The target was an ArsR family transcriptional regulator from the Haloferacales, possibly just one domain of it, and the binder was a nanobody. Every structure and outcome here was predicted by a model, with no experimental check.

Target sequence: MSNPTTAQSDIGESLGHTLKDPAQSGILSVLIREAGYELNPSRICKQAGLDLETFYENIDELEESGLVQYTYIVGNGPVYEVDRSNLSSAIEALA

Starting nanobody: EVQLVESGGGLVQPGGSLRLSCTASGMILRRRPVGWYRQAPGNQRELAATIGMNGETKYADSVKGRFTISRDKNTVYLQMNSLKPEDTAVYYCHLQLWWNPDDSVNYWGQGTQVTVSS

Here is the predicted structure of the unmutated complex.
Amino acid sequence: MSNPTTAQSDIGESLGHTLKDPAQSGILSVLIREAGYELNPSRICKQAGLDLETFYENIDELEESGLVQYTYIVGNGPVYEVDRSNLSSAIEALA
Amino acid sequence: EVQLVESGGGLVQPGGSLRLSCTASGMILRRRPVGWYRQAPGNQRELAATIGMNGETKYADSVKGRFTISRDKNTVYLQMNSLKPEDTAVYYCHLQLWWNPDDSVNYWGQGTQVTVSS
């Protein structure tokens, strides 16, 4: 098992970018604050003050960076959460 | 507002090929449930192919082995090979955005005509 410094640095830059973007930081904040609840697009949007289209435009970037992941449930759609390990690594890299 | 734009339709001889493209204004399609539907004159709109959030694909029996749905970050494609006159239809791109359990918002493109005739 490796903990490559370069990978931590890359995700740290992703977190830095996310924290400067109001929509992405809003989404991330909801996912952290409401951990333990089933966080579908509607619930996230209501709490982050986003419309559906803005949510989807921004969630892709958060998924690509590795900070956010989803579970897809047939009939229910996606439920989102923070990747806890990746978030911890990103915070360490920003330090 | 999300707007879907199809392209790549046209007139082709039986046995020919066409590749349709679908893009969305202001939205990435890579991790979205996207489908291609078609409607021949006098018929109901029917599913041809879908690609799900995780890349899972599904095809109507009438097009299996001949059509392939795929995508990159911004574009969803339908590769149509070994085209037959019965494939003649208007082809529509369909985007499904989940909102709540059992609830989604659906977007349709304007359609692109595919005509297979000698």

Residues are numbered sequentially along each chain, not by an antibody scheme. The target's site had an acidic helical stretch (E53, E57, D60, E63, E64) with L52 and Y56 alongside, a corner around N40, P41 and S42, and a strand and loop surface running from Y70 and Y72 to P78. The nanobody's CDR1 arginines began against the acidic stretch, CDR2 lay by target Y70, and CDR3 reached from target S42 across Y56 to P78.

## Variant 1: R31H and N100D

With R31H in CDR1 and N100D in CDR3, the nanobody was predicted to bind more tightly. R31 had formed salt bridges with target E63 and E64. Histidine instead hydrogen bonded to target E64 and Y70, while binder N54 lost its own bond to Y70. D100 kept the hydrogen bond to target S42 and added one to N40. Either new arrangement may have helped, and both substitutions were carried forward.

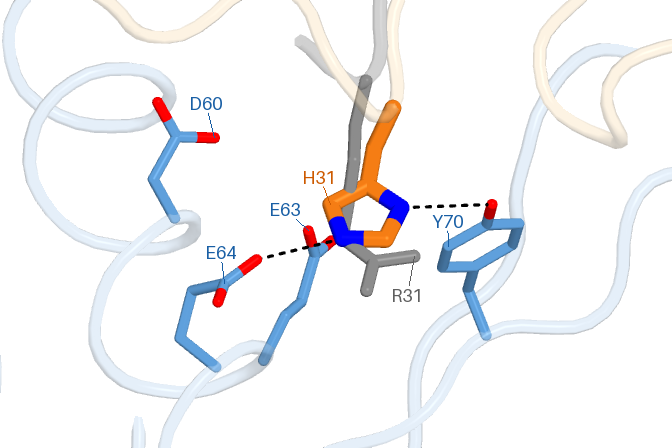
R31H near target D60, E63, E64 and Y70, with the old side chain gray, the new one orange and target residues blue. These views use one predicted model apiece and draw its polar contacts as dashes; the text follows the consensus of the predictions, so the two can differ.

## Variant 2: H31N and M53P

Pairing H31N with M53P in CDR2 sent computed binding sharply down. The model could no longer place the nanobody reliably. M53 had lain against target Y70, Y72 and P78, with a backbone hydrogen bond to Y70. Proline is shorter and constrains the backbone, a plausible cause, though H31's contacts were also at stake.

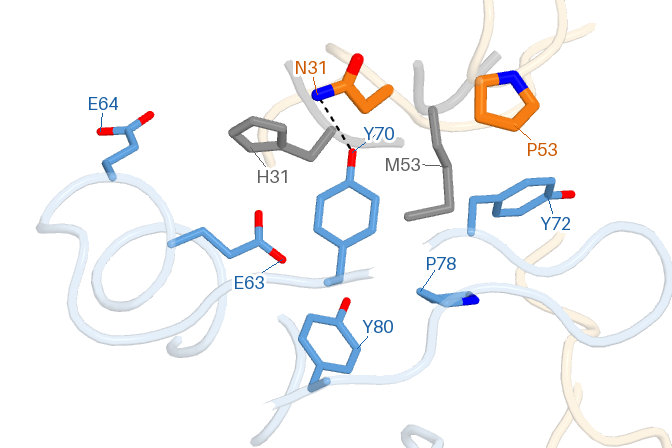
H31N and M53P beside target E63, E64, Y70, Y72 and P78.

## Variant 3: H31W and Y107D

H31W with Y107D in CDR3 came out far behind in the prediction. No dependable binding position emerged. Tryptophan may have been too bulky for H31's place by target E63 and Y70, and aspartate put a negative charge where Y107 had hydrogen bonded to acidic target E53.

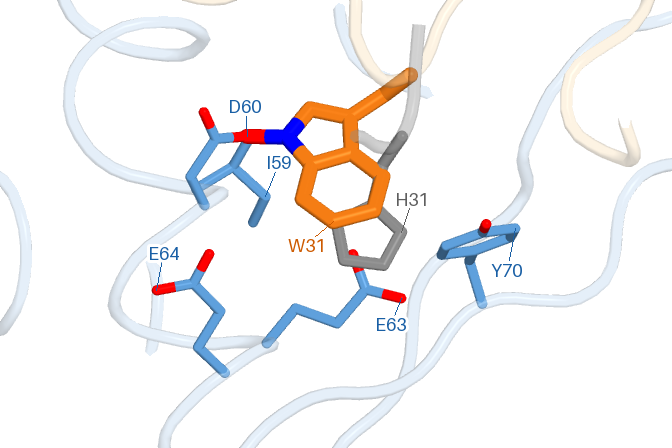
H31W among target D60, E63, E64 and Y70.

## Variant 4: H31N and W99L

The modelled interaction got stronger with H31N and the CDR3 substitution W99L. Leucine gave up tryptophan's contacts with target P41 and C45, but still touched S42 and L52 and kept the backbone hydrogen bond to S42. N31 only grazed the target, while binder N54 regained its bond to target Y70.

Both substitutions were kept, although the contacts did not clearly explain the gain. Since N31 was tolerated here, proline became the likelier problem in variant 2.

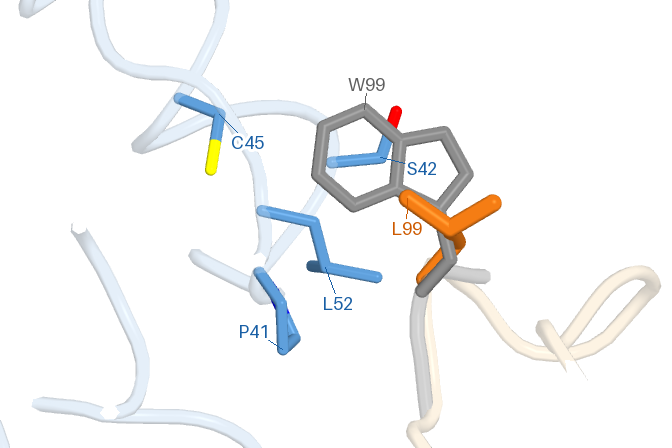
W99L beside target P41, S42, C45 and L52.

## Variant 5: I28G and W98Y

Computed binding went up when I28G in CDR1 was combined with W98Y in CDR3. Glycine lost most of I28's contact with target D60. Y98 left target G75 and N76, but stayed against G77 and P78, kept its backbone hydrogen bond to Y56, and both touched and hydrogen bonded to Y72. A ring with a hydroxyl may suit this partly polar surface. This became the best design so far.

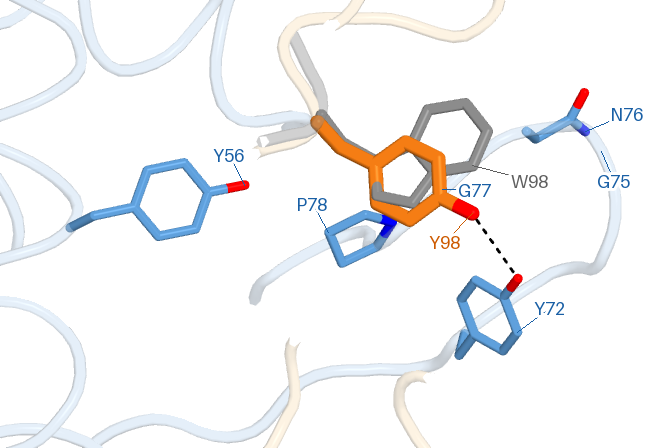
W98Y near target Y56, Y72, G75, N76, G77 and P78.

## Variant 6: L97I and Y107F

L97I and Y107F, both in CDR3, were together predicted to be very harmful. The nanobody's placement became uncertain. L97 had rested on target Y56, and isoleucine branches closer to the backbone, while phenylalanine lacks the hydroxyl for Y107's bond to target E53. Either small difference could have mattered.

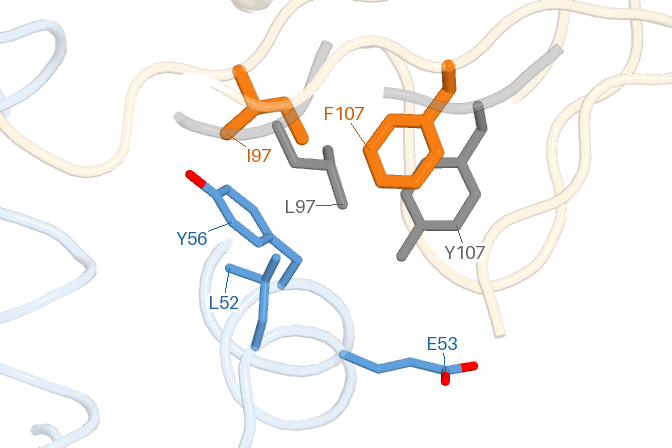
L97I and Y107F by target L52, E53 and Y56.

## Variant 7: L97P and L99Y

A variant carrying L97P and L99Y was predicted to bind much more weakly. The model found no convincing complex. Proline may have distorted CDR3 where it met target Y56. Bulk alone was a poor explanation at binder position 99, since tryptophan had once fitted beside target S42 and L52.

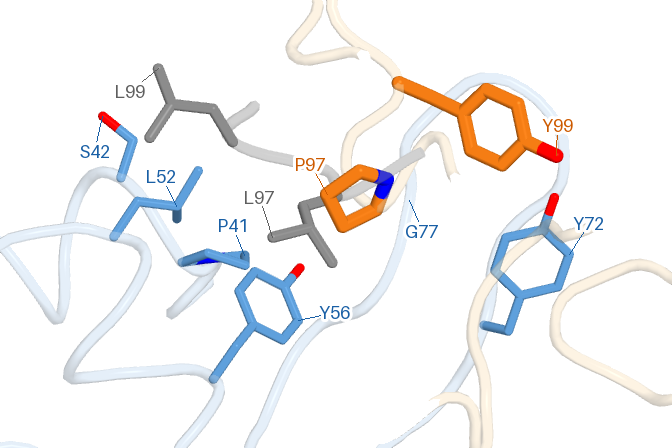
L99Y and L97P, laid onto the earlier design's pose, near target S42, L52 and Y56.

## Variant 8: R32K and D102Y

R32K in CDR1 and D102Y in CDR3 came out ahead in the prediction. Lysine preserved arginine's salt bridge with target D60 and its contact with Y56, but lost the hydrogen bond to Y56's backbone. Binder residue 102 had no lasting contact with the target before or after. The contacts did not explain the improvement, and both substitutions joined the best design so far.

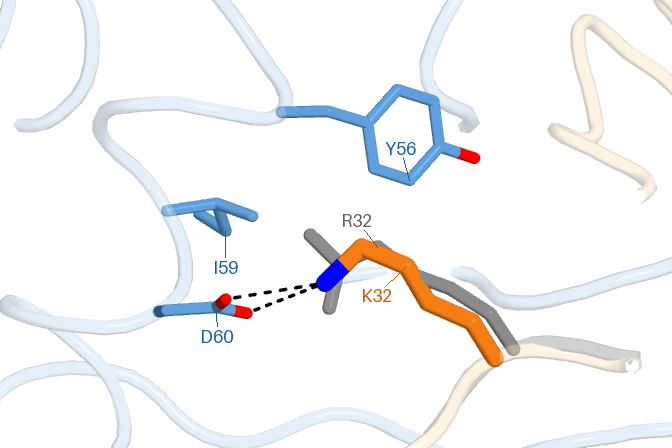
R32K next to target Y56, I59 and D60.

## Variant 9: M53P and P101A

The modelled interaction got weaker with M53P and the CDR3 substitution P101A. Alanine touched target N76 as proline had, but P53 reached only target Y72, losing Y70 and P78. The hydrogen bonds from binder N54 to target Y70 and binder Y98 to target Y72 also disappeared, suggesting that methionine supported its neighbours. A regained bond from binder D100 to target S42 evidently did not compensate.

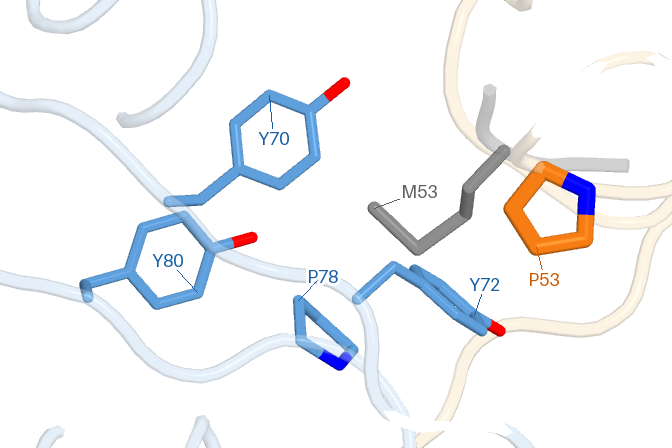
M53P against target Y70, Y72, P78 and Y80.

## Variant 10: K32R and M53P

Combining K32R with M53P made computed binding fall steeply. Arginine met target Y56 and D60 much as lysine had. P53 again touched only target Y72, and binder N54 and Y98 again lost their bonds to the target's tyrosines. Binder P33 gained contact with Y72, apparently a poor replacement.

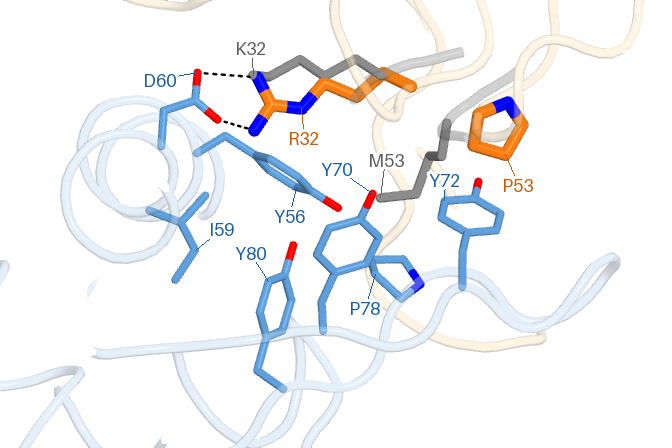
K32R and M53P with target Y56, D60, Y70, Y72 and P78.

## Variant 11: M53P and E56V

M53P alongside E56V, also in CDR2, was predicted to weaken binding greatly. Binder E56 had only brushed target Y72, and valine made no consistent contact. The losses around P53 recurred, at target Y70, Y72 and P78. The same pattern with different partners implicated proline, though it was never tried alone.

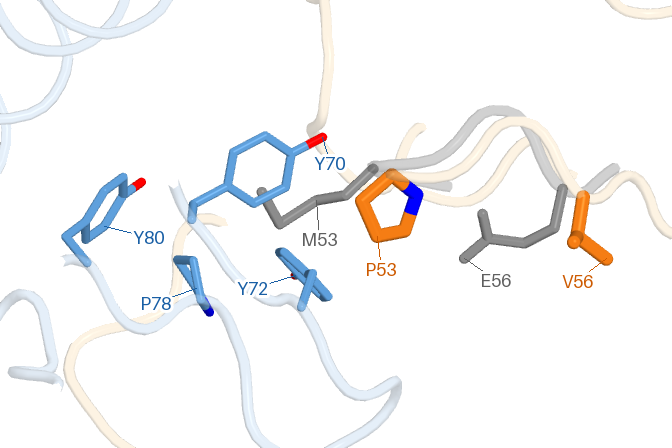
M53P and E56V near target Y70, Y72, P78 and Y80.

## Variant 12: K32R and P101A

K32R together with P101A fell behind in the prediction. Arginine recovered the hydrogen bond to target Y56's backbone and kept the D60 salt bridge, and A101 still touched target N76. Binder D100 lost contact with target S42, perhaps because CDR3 loosened without its proline.

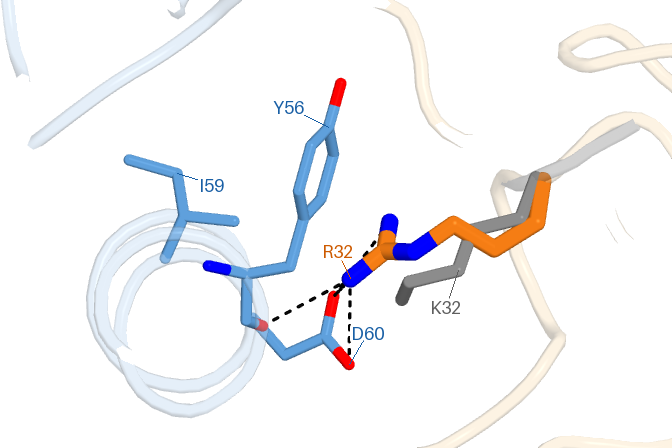
K32R beside target Y56, I59 and D60.

## Variant 13: K32R and T57L

Computed binding went down with K32R and the CDR2 substitution T57L. Neither residue at binder position 57 engaged the target consistently. R32 again bonded to target Y56's backbone and binder M53 gained a backbone bond to target Y70, but framework K73 lost its salt bridge with target E64. The recurring declines hinted that lysine suited position 32 better, despite arginine's extra hydrogen bond.

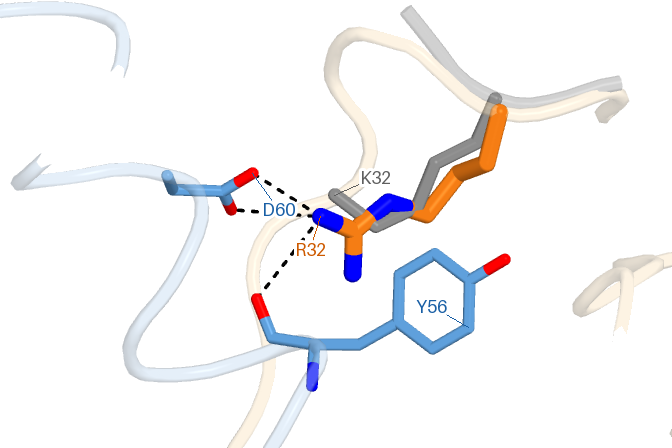
K32R with target Y56 and D60.

## Variant 14: R30L and Y98D

The modelled interaction became far weaker with R30L in CDR1 and Y98D. Leucine could not replace R30's salt bridge with target E64. D98 kept the backbone bond to target Y56 and contact with P78, but lost Y72 and G77. Removing a positive charge and adding a negative one probably also suited this acidic target poorly.

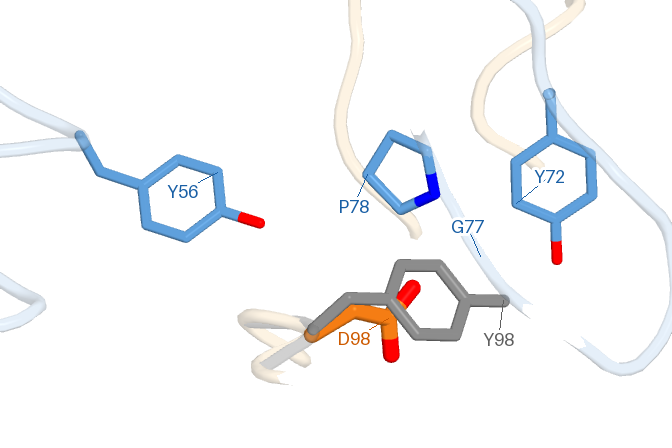
Y98D near target Y56, Y72, G77 and P78.

## Variant 15: Y98R and L99R

Y98R and L99R were predicted to be strongly harmful as a pair. R99 retained leucine's contacts with target S42 and L52, but R98 lost target Y72 and G77, just as aspartate had. Binder N54 also lost its bond to target Y70. Similar losses with either charge suggested that position 98 needed its ring.

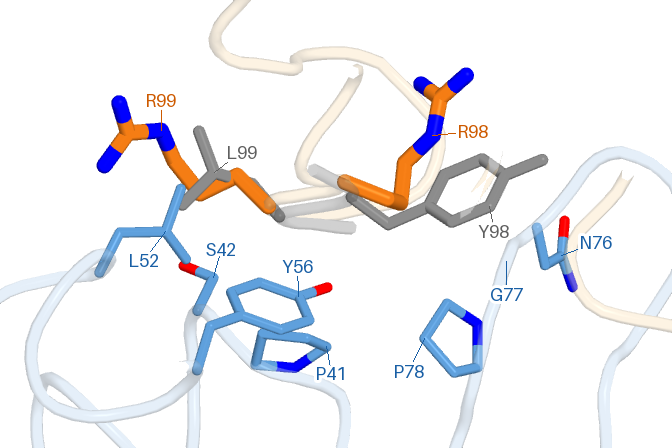
Y98R and L99R among target S42, L52, Y56, G77 and P78.

## Variant 16: M53Y and D100I

With M53Y and D100I, the nanobody was predicted to bind far more weakly. Tyrosine covered target Y70, Y72 and P78 as methionine had, yet binder N54's bond to Y70 vanished. I100 only skimmed target N40, S42 and N76. The rigid ring may have disturbed CDR2, or isoleucine may have been mismatched with those polar residues.

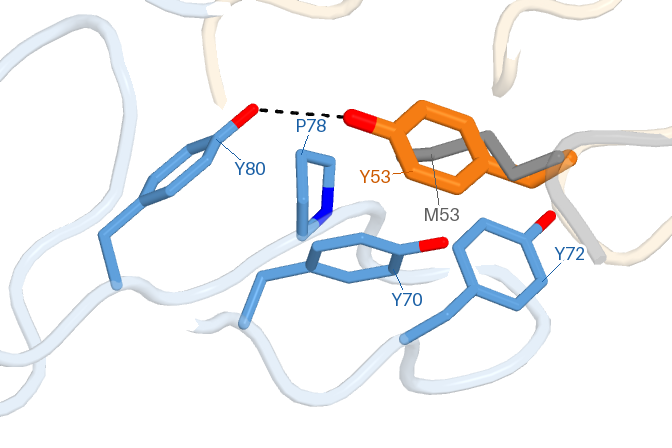
M53Y against target Y70, Y72, P78 and Y80.

## Variant 17: L97K and Y107Q

L97K plus Y107Q produced a large drop in computed binding. The model could not settle on a position for the nanobody. Lysine brought a charge to the hydrophobic contact with target Y56, and glutamine, though able to hydrogen bond, may not have reached target E53 as tyrosine did.

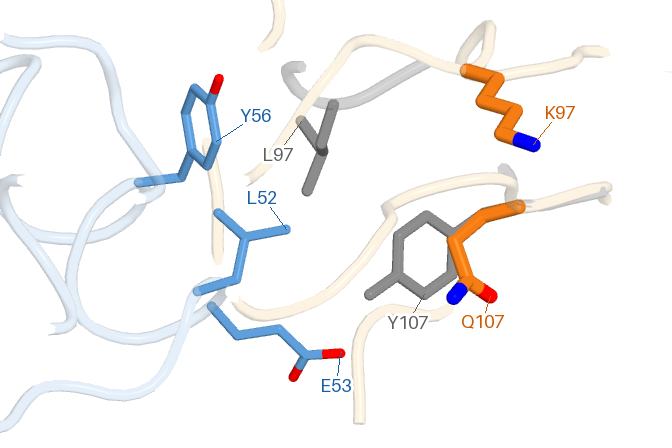
L97K and Y107Q, laid onto the earlier design's pose, by target L52, E53 and Y56.

## Variant 18: E56Q and L97D

The variant with E56Q and L97D finished far behind in the prediction. Again there was no trustworthy complex. Binder E56 had hardly met the target, so the likelier cause was a short, charged aspartate replacing leucine against the ring of target Y56.

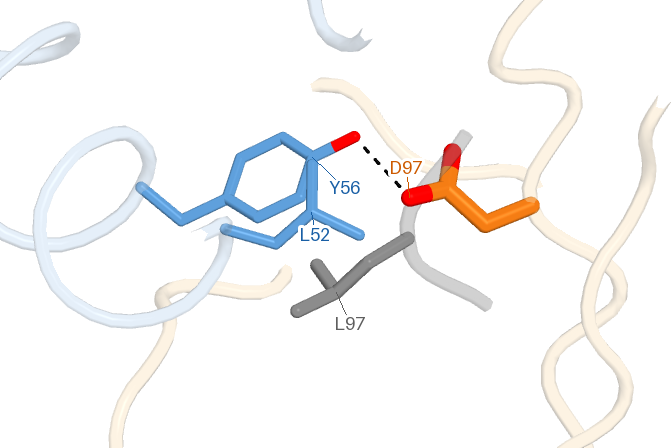
L97D beside target L52 and Y56.

## Variant 19: G26L and L97I

G26L in CDR1 with L97I made the modelled interaction much weaker. I97 still touched target Y56 and added L52, while binder L99 lost its packing against target S42. L26 made only glancing contact with target E53 and E57. Isoleucine may have shifted CDR3, or losing glycine may have strained CDR1, but the contacts did not account for so large a fall.

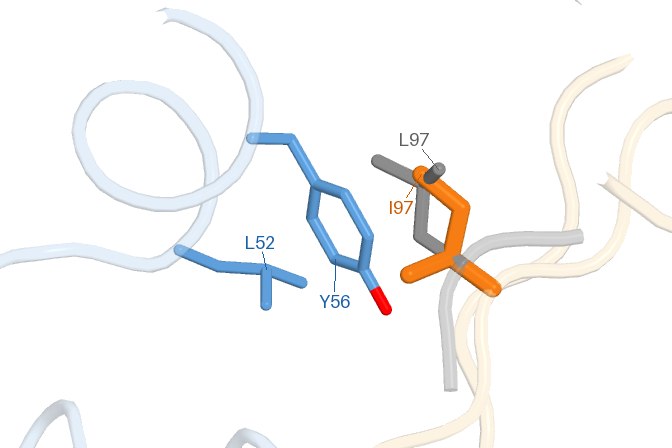
L97I next to target L52 and Y56.

## The final design

The best design overall was variant 8, which differed from the start by I28G, R31N, R32K, W98Y, W99L, N100D and D102Y. It was predicted to bind far more tightly than the starting nanobody, with a confidently modelled interface.

Final sequence: EVQLVESGGGLVQPGGSLRLSCTASGMGLRNKPVGWYRQAPGNQRELAATIGMNGETKYADSVKGRFTISRDKNTVYLQMNSLKPEDTAVYYCHLQLYLDPYDSVNYWGQGTQVTVSS

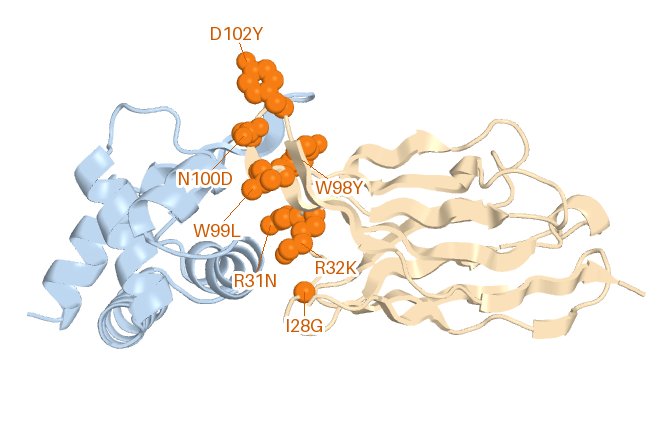
The whole final complex, with the target pale blue, the binder pale orange and side chains that differ from the start as orange spheres.

## What the predictions favored

Substitutions always came in pairs, so preferences at single positions remain inferences. Along the acidic helix, the predictions favored positive residues that could form salt bridges: binder K32 with target D60, and binder R30 and K73 with target E64. Position 31 did well with a smaller polar residue near target Y70, and target E53 was served by binder Y107 and the backbone of binder V2.

Target Y56, Y70, Y72 and P78 called for close packing supported by hydrogen bonds. The favored binder residues were leucine at 97, tyrosine at 98, flexible methionine at 53 and asparagine at 54. Near target S42 and L52, leucine sufficed at binder position 99, followed by polar D100 and by P101 against target N76.

The predictions argued against proline at binder position 53, charge at 98 and a hydrophobic residue at 100. Above all, every variant that replaced L97 or Y107 was predicted to bind far more weakly, even when the replacement was chemically similar.